# Nanobody mutations at the surface of an adenine methyltransferase

The target was an adenine methyltransferase, possibly a single domain of the full protein. The binder was a 116-residue nanobody (VHH).

Target sequence: MNTSFERAKNSTDEWYTPRYIIDALGEFDTDPCSPMVPPFKTANTMYNKENDGLVQEWVGRVWLNPPYSRPLINKFIERMVKHNNGIALVFNRLDSKLFQEQLLDKATSMLIMKGRIKFLRDSGEQGGSAGCGSVLFAFGEENDLSLMASGIEGKYIQLK

Starting nanobody: QVQLQESGGGLVQAGGSLRLSCVASGRLDDNYAMVWFRQAPGKERKFVAAIFRELTKYAESVKGRFTISRDNAKNTVHLQMNSLKPEDTAVYYCHSFTPPTREDYWGKGTQVTVSS

The predicted pose of the binder on its target:
């Protein structure tokens, strides 16, 4: 009997990337920061907090929606910079050092998204909007071209 | 099914100009990016320029010398190449790409040779 457990699973709202963003950017191979129970597949291989994505192999195109604690977000972004093949979604409330030195200086391009994203809940239902705007950073040429041609509303800016 | 055909390559002296064209057979809407790549003998294929709607992008090595343009009514993309250098010698490929489906098409290439 799992009726009570089904409702308990929906009691812990996590902020998930809306499907339209992933669909617009194409298939990803690795998501090192997946929620525990993702509402849809963001990548072929998905790691969550029980796996610790920082110790795992990142293969191919990486989708990165990192944890927002300062120690962890810095480590995941630095790993993406070194991997140099993927797209990161971050809030524009990042501290100036991370934003400047690891994102603006290191990414290939960025897209400043128009409006505020309404992230999904565990159930797949639309949750509340983010408290700030969002930025997509592309690392590597393929991801830059995907971001440029995504059709996602926003301002595309070539950084390199 | 889309096929891409490049034209306009040839032999030119350094400092000269060439205009490449790529014609798509079949309809590509404005959701496809059109891209030029080039490949020198024994080297990897390298990005040259891309156009998507109003956006353009250039490799640093060609910025200011090359111009990409697009005529959607004719399903054609152009690459105007000015101030050509011997290091621009390569086969130039037209490429179309759309991220959501990752559909992509490649032309067969056109040779550009820049003599010193």
């Amino acid at each position: 009997m799992n009726t009570s457990f089904e409702r308990a699973k929906n009691s812990t709202d996590e902020w998930y990337t809306p499907r339209y963003i992933i669909d617009a950017l194409g298939e990803f191979d690795t998501d090192p920061c997946s929620p525990m129970v993702p509402p849809f597949k963001t990548a072929n291989t998905m790691y969550n907090k029980e796996n610790d994505g920082l110790v795992q192999e990142w293969v191919g195109r990486v989708w990165l929606n990192p944890p927002y604690s300062r120690p962890l977000i810095n480590k995941f972004i630095e790993r993406m910079v070194k991997h140099n093949n993927g797209i990161a979604l971050v809030f524009n409330r990042l501290d100036s050092k991370l934003f400047q030195e690891q994102l603006l200086d290191k990414a290939t391009s960025m897209l400043i998204m128009k409006g505020r994203i309404k992230f999904l809940r565990d159930s797949g239902e639309q949750g509340g909007s983010a408290g700030c705007g969002s930025v997509l950073f592309a690392f590597g040429e393929e991801n830059d071209l995907s971001l440029m041609a995504s059709g996602i509303e926003g301002k595309y800016i070539q950084l390199k | 099914q889309v096929q891409l055909q490049e034209s306009g390559g040839g032999l030119v002296q350094a400092g000269g100009s060439l205009r490449l064209s790529c014609v798509a057979s079949g309809r590509l809407d404005d959701n496809y990016a059109m891209v030029w790549f080039r490949q020198a003998p024994g080297k990897e294929r390298k990005f040259v320029a891309a156009i998507f709607r109003e956006l353009t992008k250039y490799a640093e090595s060609v910025k200011g010398r090359f111009t990409i343009s697009r005529d959607n009514a004719k399903n054609t993309v152009h690459l105007q190449m000015n101030s050509l250098k011997p290091e621009d010698t390569a086969v130039y490929y037209c490429h179309s790409f759309t991220p959501p489906t990752r559909e992509d098409y490649w032309g067969k290439g056109t040779q550009v040779t820049v003599s010193s």

The site centred on the helical target residues E141, E142, D144, L145, S146, M148 and A149. Around them lay strand residues including Y156 and Q158, a stretch from D23 to E27, and loop residues including R61. Numbering runs sequentially along each chain and follows no antibody scheme.

All structures and outcomes came from computational prediction, and real binding could differ. At each step, a script mutated the running best, initially the starting nanobody, and the variant was compared with it. Mutated positions always belong to the nanobody.

## A50L, F97I and R102S

Together, A50L in CDR2 and F97I and R102S in CDR3 ranked far worse. A50 had grazed target L145 and M148, F97 had rested on L145 and S146, and R102 had formed a salt bridge with E142. The variant could not be placed reliably on the target, and no single mutation could be blamed.

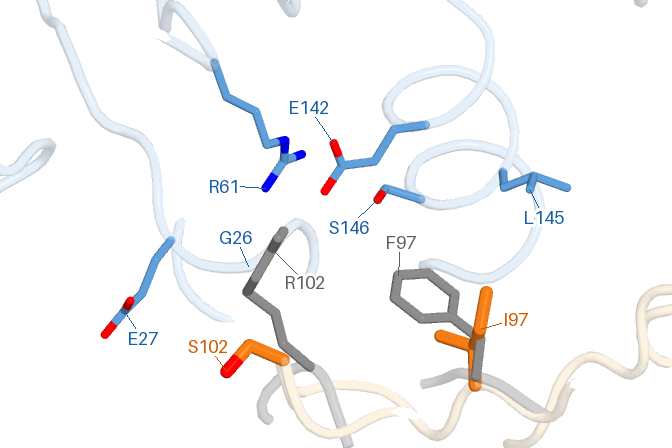
R102S and F97I overlaid on the earlier pose near target E27, E142, L145 and S146, with old side chains gray, new ones orange and target residues blue. Only one of the repeated predictions is pictured each time, with dashes for its possible hydrogen bonds; a bond that most other predictions lack is treated as absent in the text.

## I51L

The CDR2 mutation I51L left the ranking essentially unchanged and was not kept. Both isomers only brushed target M148, suggesting that the position contributed little directly.

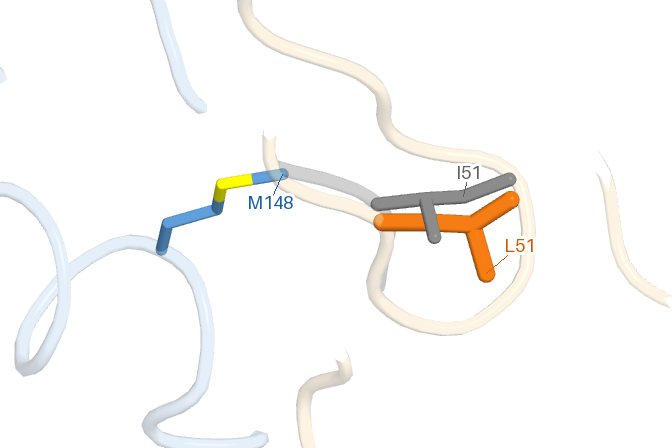
I51L beside target M148.

## R102D

On its own, R102D was predicted to impair binding severely. The arginine had lain against target E27 and paired with E142, despite the positive R61 nearby. The aspartate variant had no dependable pose, probably because a short, negative side chain lost the salt bridge and faced acidic neighbours.

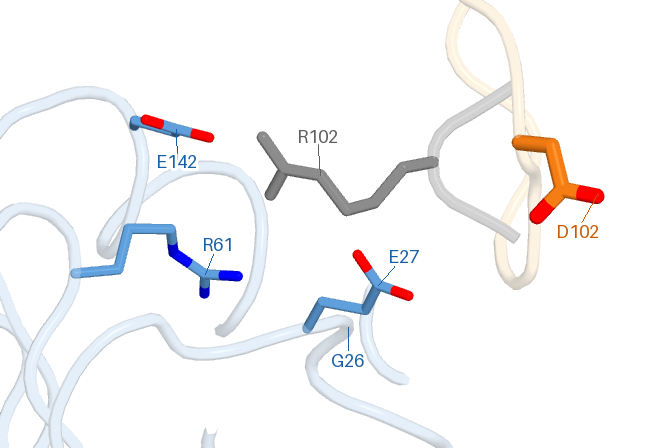
R102D overlaid on the earlier pose, with target G26, E27, R61 and E142.

## T56S and F97L

Pairing T56S in CDR2 with F97L gave a far worse ranking. T56 had only skimmed target M148 and Q158, whereas F97 had covered L145 and S146. Both replacements were smaller, and the binding position became uncertain.

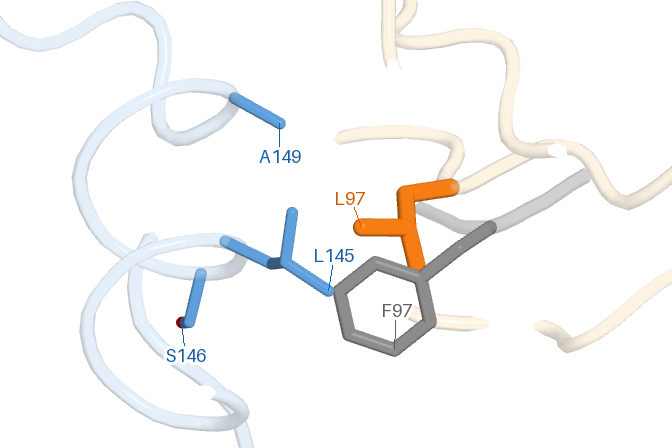
F97L with target L145, S146 and A149.

## F97L

Alone, F97L ranked worse. Leucine kept only a faint contact with target L145, and nanobody P99 lost its packing against S146. New contacts from framework F47 to L145 and from R102 to S146 did not compensate. An aromatic ring appeared to cover this helix face better, and the milder loss suggested that T56S had added to the previous one.

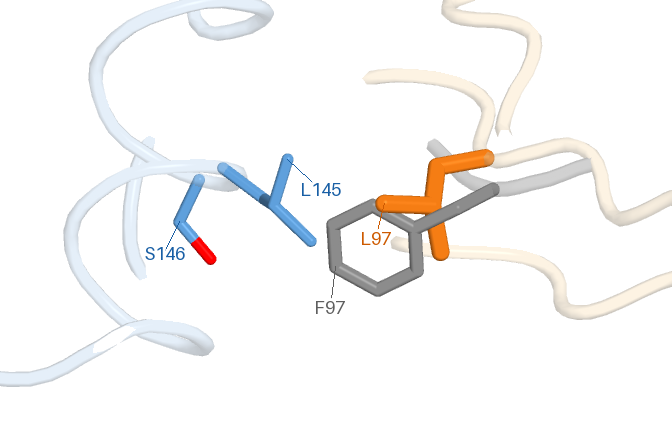
F97L beside target L145 and S146.

## P100Y and R102N

The CDR3 mutations P100Y and R102N were predicted to impair binding greatly. P100 had sat against target A24, and neutral asparagine could not reproduce the salt bridge from R102 to E142. With no credible pose, the cost of the bulky tyrosine could not be separated from that of losing arginine.

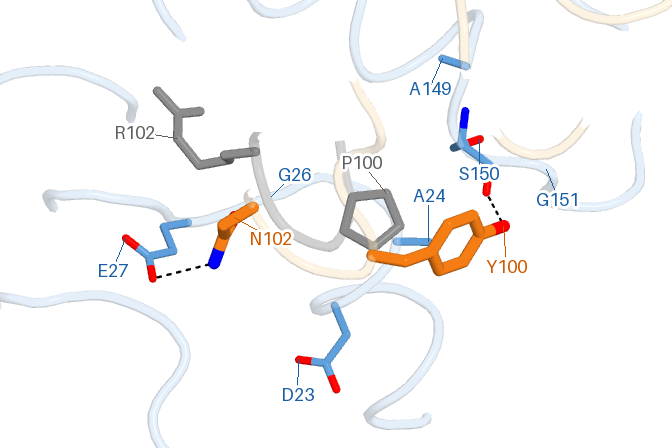
R102N and P100Y near target D23, A24, E27 and A149.

## A50W

A50W ranked worse. Tryptophan pressed against target L145 and M148, which alanine had scarcely reached, but the nanobody shifted. Its K57 gained a salt bridge with E141 and a hydrogen bond to the K160 backbone, while losing its packing against D144. Nanobody F52 moved from M148 to L145, and L55 left Y156. The large ring seemed to displace a better arrangement.

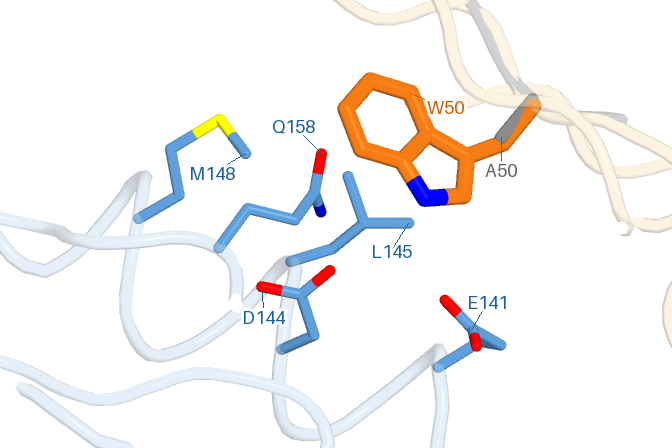
A50W near target L145 and M148, with the old binder overlaid on the new pose.

## E103R and D104Q

E103R and D104Q, both in CDR3, were predicted to improve binding and entered the running best. Neither position touched the target consistently before or after, so contacts did not explain the gain. Removing negative charge may have suited this acid-rich site, although the mutations were not tested separately.

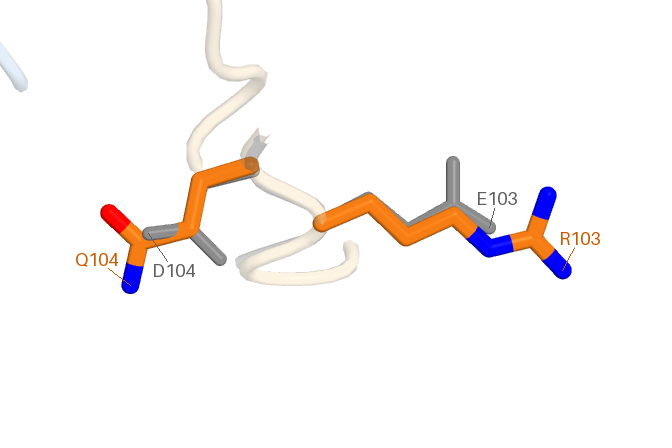
E103R and D104Q, with no target residue close enough to be drawn.

## P99A

With P99A in CDR3, the design ranked better, and the mutation was carried forward. Proline had contacted target L25, S146 and A149. Alanine gave up L25 but kept the others, and nanobody F97 now reached A149. A smaller, less constrained residue may have let the loop settle against the helix.

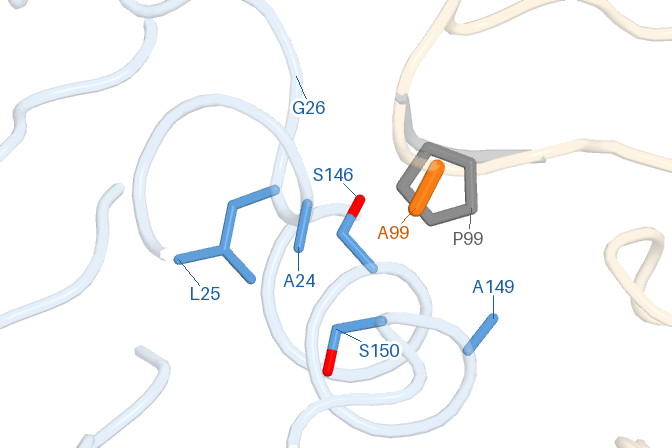
P99A among target L25, G26, S146 and A149.

## I51V

I51V made no appreciable difference to predicted binding and was dropped. Valine, like isoleucine and leucine, only grazed target M148, and an added contact between nanobody F97 and S146 brought no evident benefit. The position seemed indifferent among these aliphatic side chains.

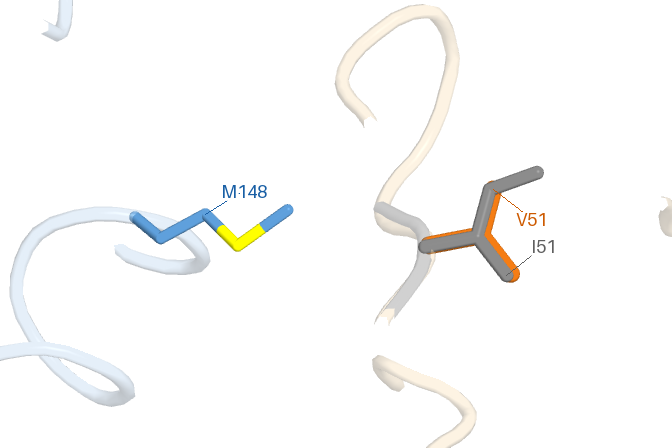
I51V beside target M148.

## I51W, T56V and F97P

The combination of I51W, T56V and F97P ranked far worse. I51 and T56 had been marginal neighbours of target M148, while F97 had lain across L145 and A149. No reliable pose emerged. Losing the aromatic ring was a plausible cause, but the CDR2 mutations could also have contributed.

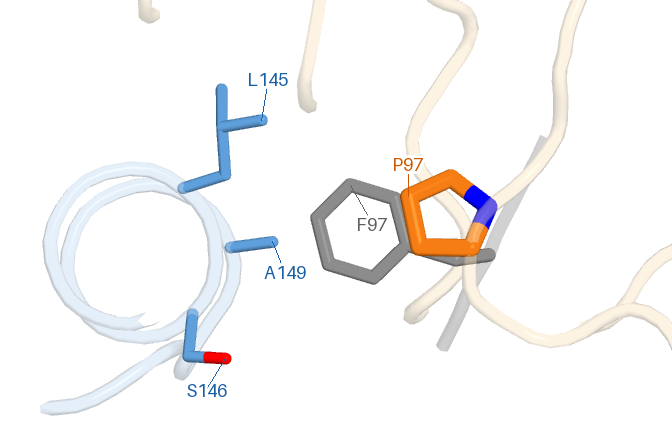
F97P overlaid on the earlier pose, with target L145, S146 and A149.

## F52V, T56S and A99R

A large impairment of binding was predicted for F52V, T56S and A99R. In CDR2, valine kept the contact of F52 with target M148 but lost A149, while serine, like threonine, brushed M148. R99 left S146 and A149 to lie against G26 and hydrogen-bond to the L25 backbone, close to the like-charged R61. Nanobody A50 and L55 also lost their packing against M148, and P100 against A24. Reduced hydrophobic contact and charge repulsion may both have mattered.

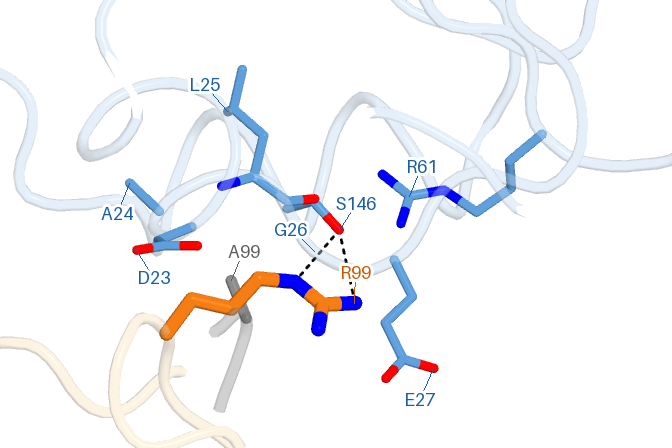
A99R near target L25, G26, R61 and S146.

## L55E

The CDR2 mutation L55E ranked worse. Leucine had nestled against target M148 and Y156, which glutamate hardly reached, and nanobody F97 traded A149 for S146. A carboxylate was probably a poor match for this largely nonpolar patch.

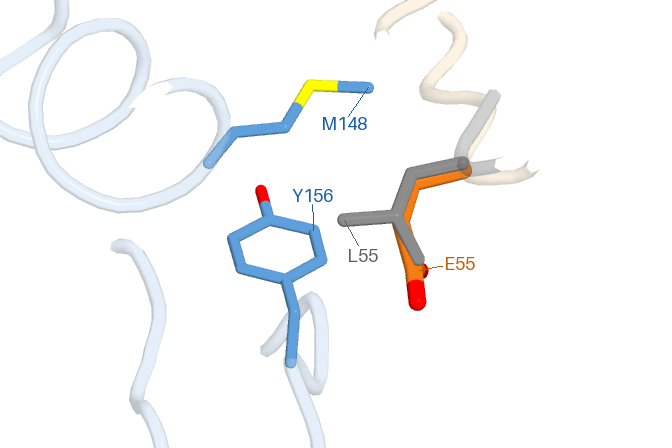
L55E beside target M148 and Y156.

## Y32W, F97Y and T98H

Y32W in CDR1, with F97Y and T98H in CDR3, was predicted to improve binding, and all three joined the running best. Positions 32 and 98 made no lasting target contact before or after. Where F97 had touched target L145 and A149, Y97 lay against E142, L145 and S146 and hydrogen-bonded to E142 and S146. Nanobody V35, F37 and R102 also gained contacts with L145, E141 and R61, respectively. A ring bearing a hydroxyl plausibly suited this partly polar surface, but F97Y was not tested alone.

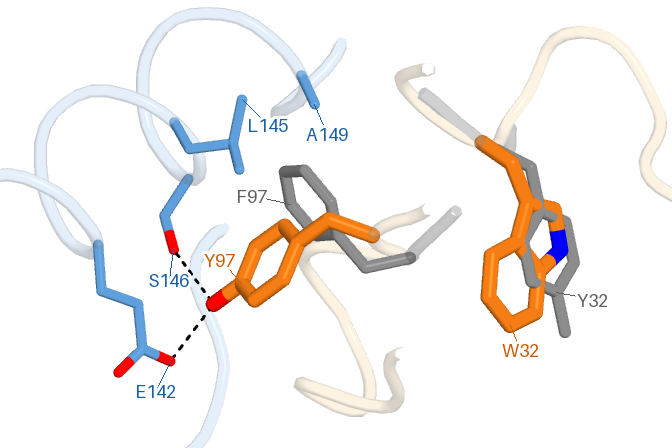
F97Y and Y32W, with target E142, L145, S146 and A149.

## A50F

A50F ranked far worse. Alanine had been resting against target M148; phenylalanine also reached L145 and A149, but the pose moved. Framework R45 gained a salt bridge with E141, and F47 met M148 and Q158. Meanwhile, nanobody F52 and L55 came off M148, and L55 off Y156. As with tryptophan, added bulk appeared to dislodge the CDR2 contacts.

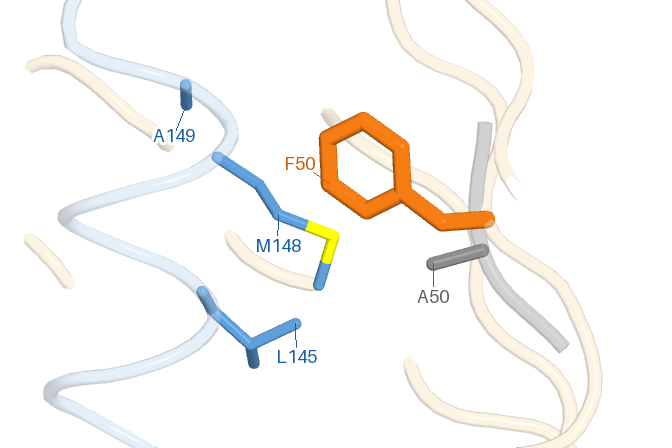
A50F against target L145, M148 and A149.

## K57Q, Y58V and P100Y

K57Q and Y58V in CDR2, together with P100Y, were predicted to impair binding sharply. K57 had formed a salt bridge with target D144 and lain against M148 and Q158. The Y58 backbone had hydrogen-bonded to Q158, and P100 had skimmed D23, A24 and G26. The variant's placement was uncertain. Losing the lysine's charge was a possible cause that this step could not isolate.

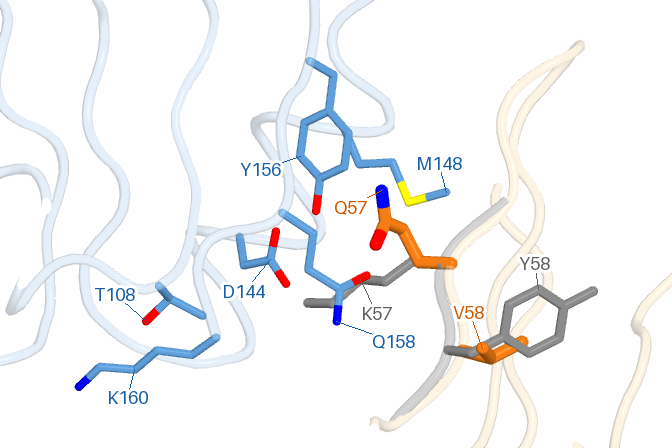
K57Q and Y58V overlaid on the earlier pose, near target D144, M148, Y156 and Q158.

## F52Y, L55T and Y97V

The variant carrying F52Y, L55T and Y97V ranked far worse and yielded no trustworthy pose. The CDR2 mutations added polarity where F52 and L55 had covered target M148, A149 and Y156. Valine lacked both the ring and the hydroxyl with which Y97 had engaged E142, L145 and S146. Any of these changes could have contributed.

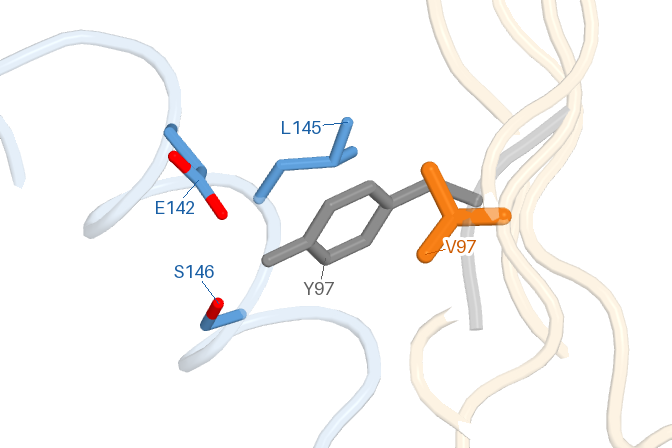
Y97V overlaid on the earlier pose, with target E142, L145 and S146.

## R53S and R102W

Predicted binding was greatly impaired by R53S in CDR2 combined with R102W. R53 had only grazed target G151. R102 had lain along G26, E27 and R61, hydrogen-bonding to the E27 backbone and pairing with E142. The variant could not be positioned reliably, consistent with the other replacements of R102, although R53S also removed a positive charge.

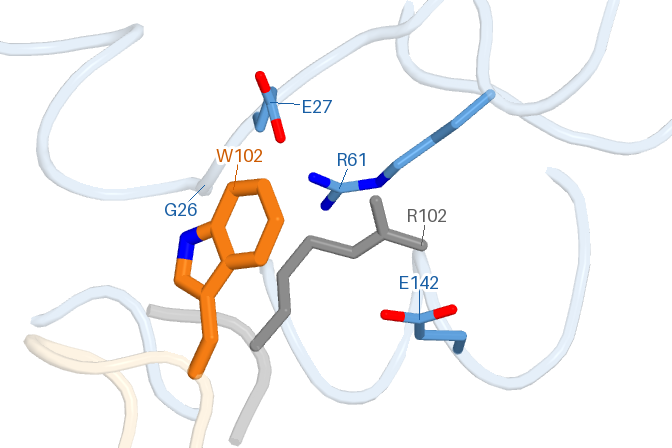
R102W overlaid on the earlier pose, with target G26, E27, R61 and E142.

## The final design and the target's preferences

The best design overall carried Y32W, F97Y, T98H, P99A, E103R and D104Q. It ranked far better than the start, and its interface was predicted with confidence.

Final nanobody: QVQLQESGGGLVQAGGSLRLSCVASGRLDDNWAMVWFRQAPGKERKFVAAIFRELTKYAESVKGRFTISRDNAKNTVHLQMNSLKPEDTAVYYCHSYHAPTRRQYWGKGTQVTVSS

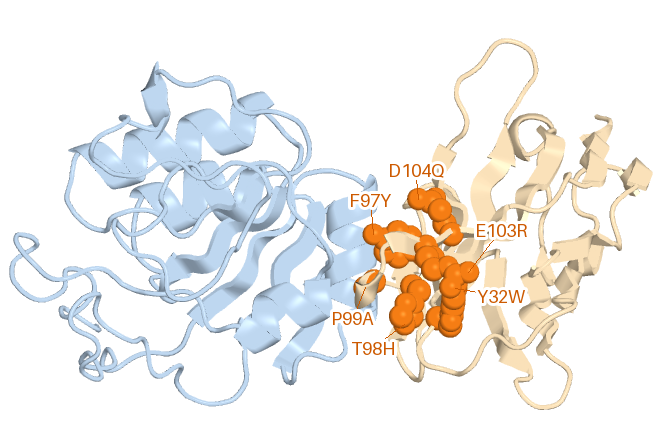
The final complex, with the target pale blue, the nanobody pale orange and side chains that differ from the start shown as orange spheres.

The predictions favored hydrophobic cover over target L145, M148, A149 and Y156, supplied by nanobody V35, A50, F52 and L55. Position 97 did best with an aromatic ring, with tyrosine adding hydrogen bonds to target E142 and S146 in the best design. Small side chains suited positions 50 and 99.

Positive charges flanked this core, with nanobody R102 paired to target E142 and K57 to D144. The evidence was firmer for R102, since K57 was never mutated alone. Jointly replacing the nanobody's acidic E103 and D104 was also favored, despite their lack of steady contact.

The predictions argued against bulky rings at position 50, acids at 55 or 102, and loss of the ring at 97. Additional contacts were of little apparent value when they pushed F52 and L55 off the target's hydrophobic patch.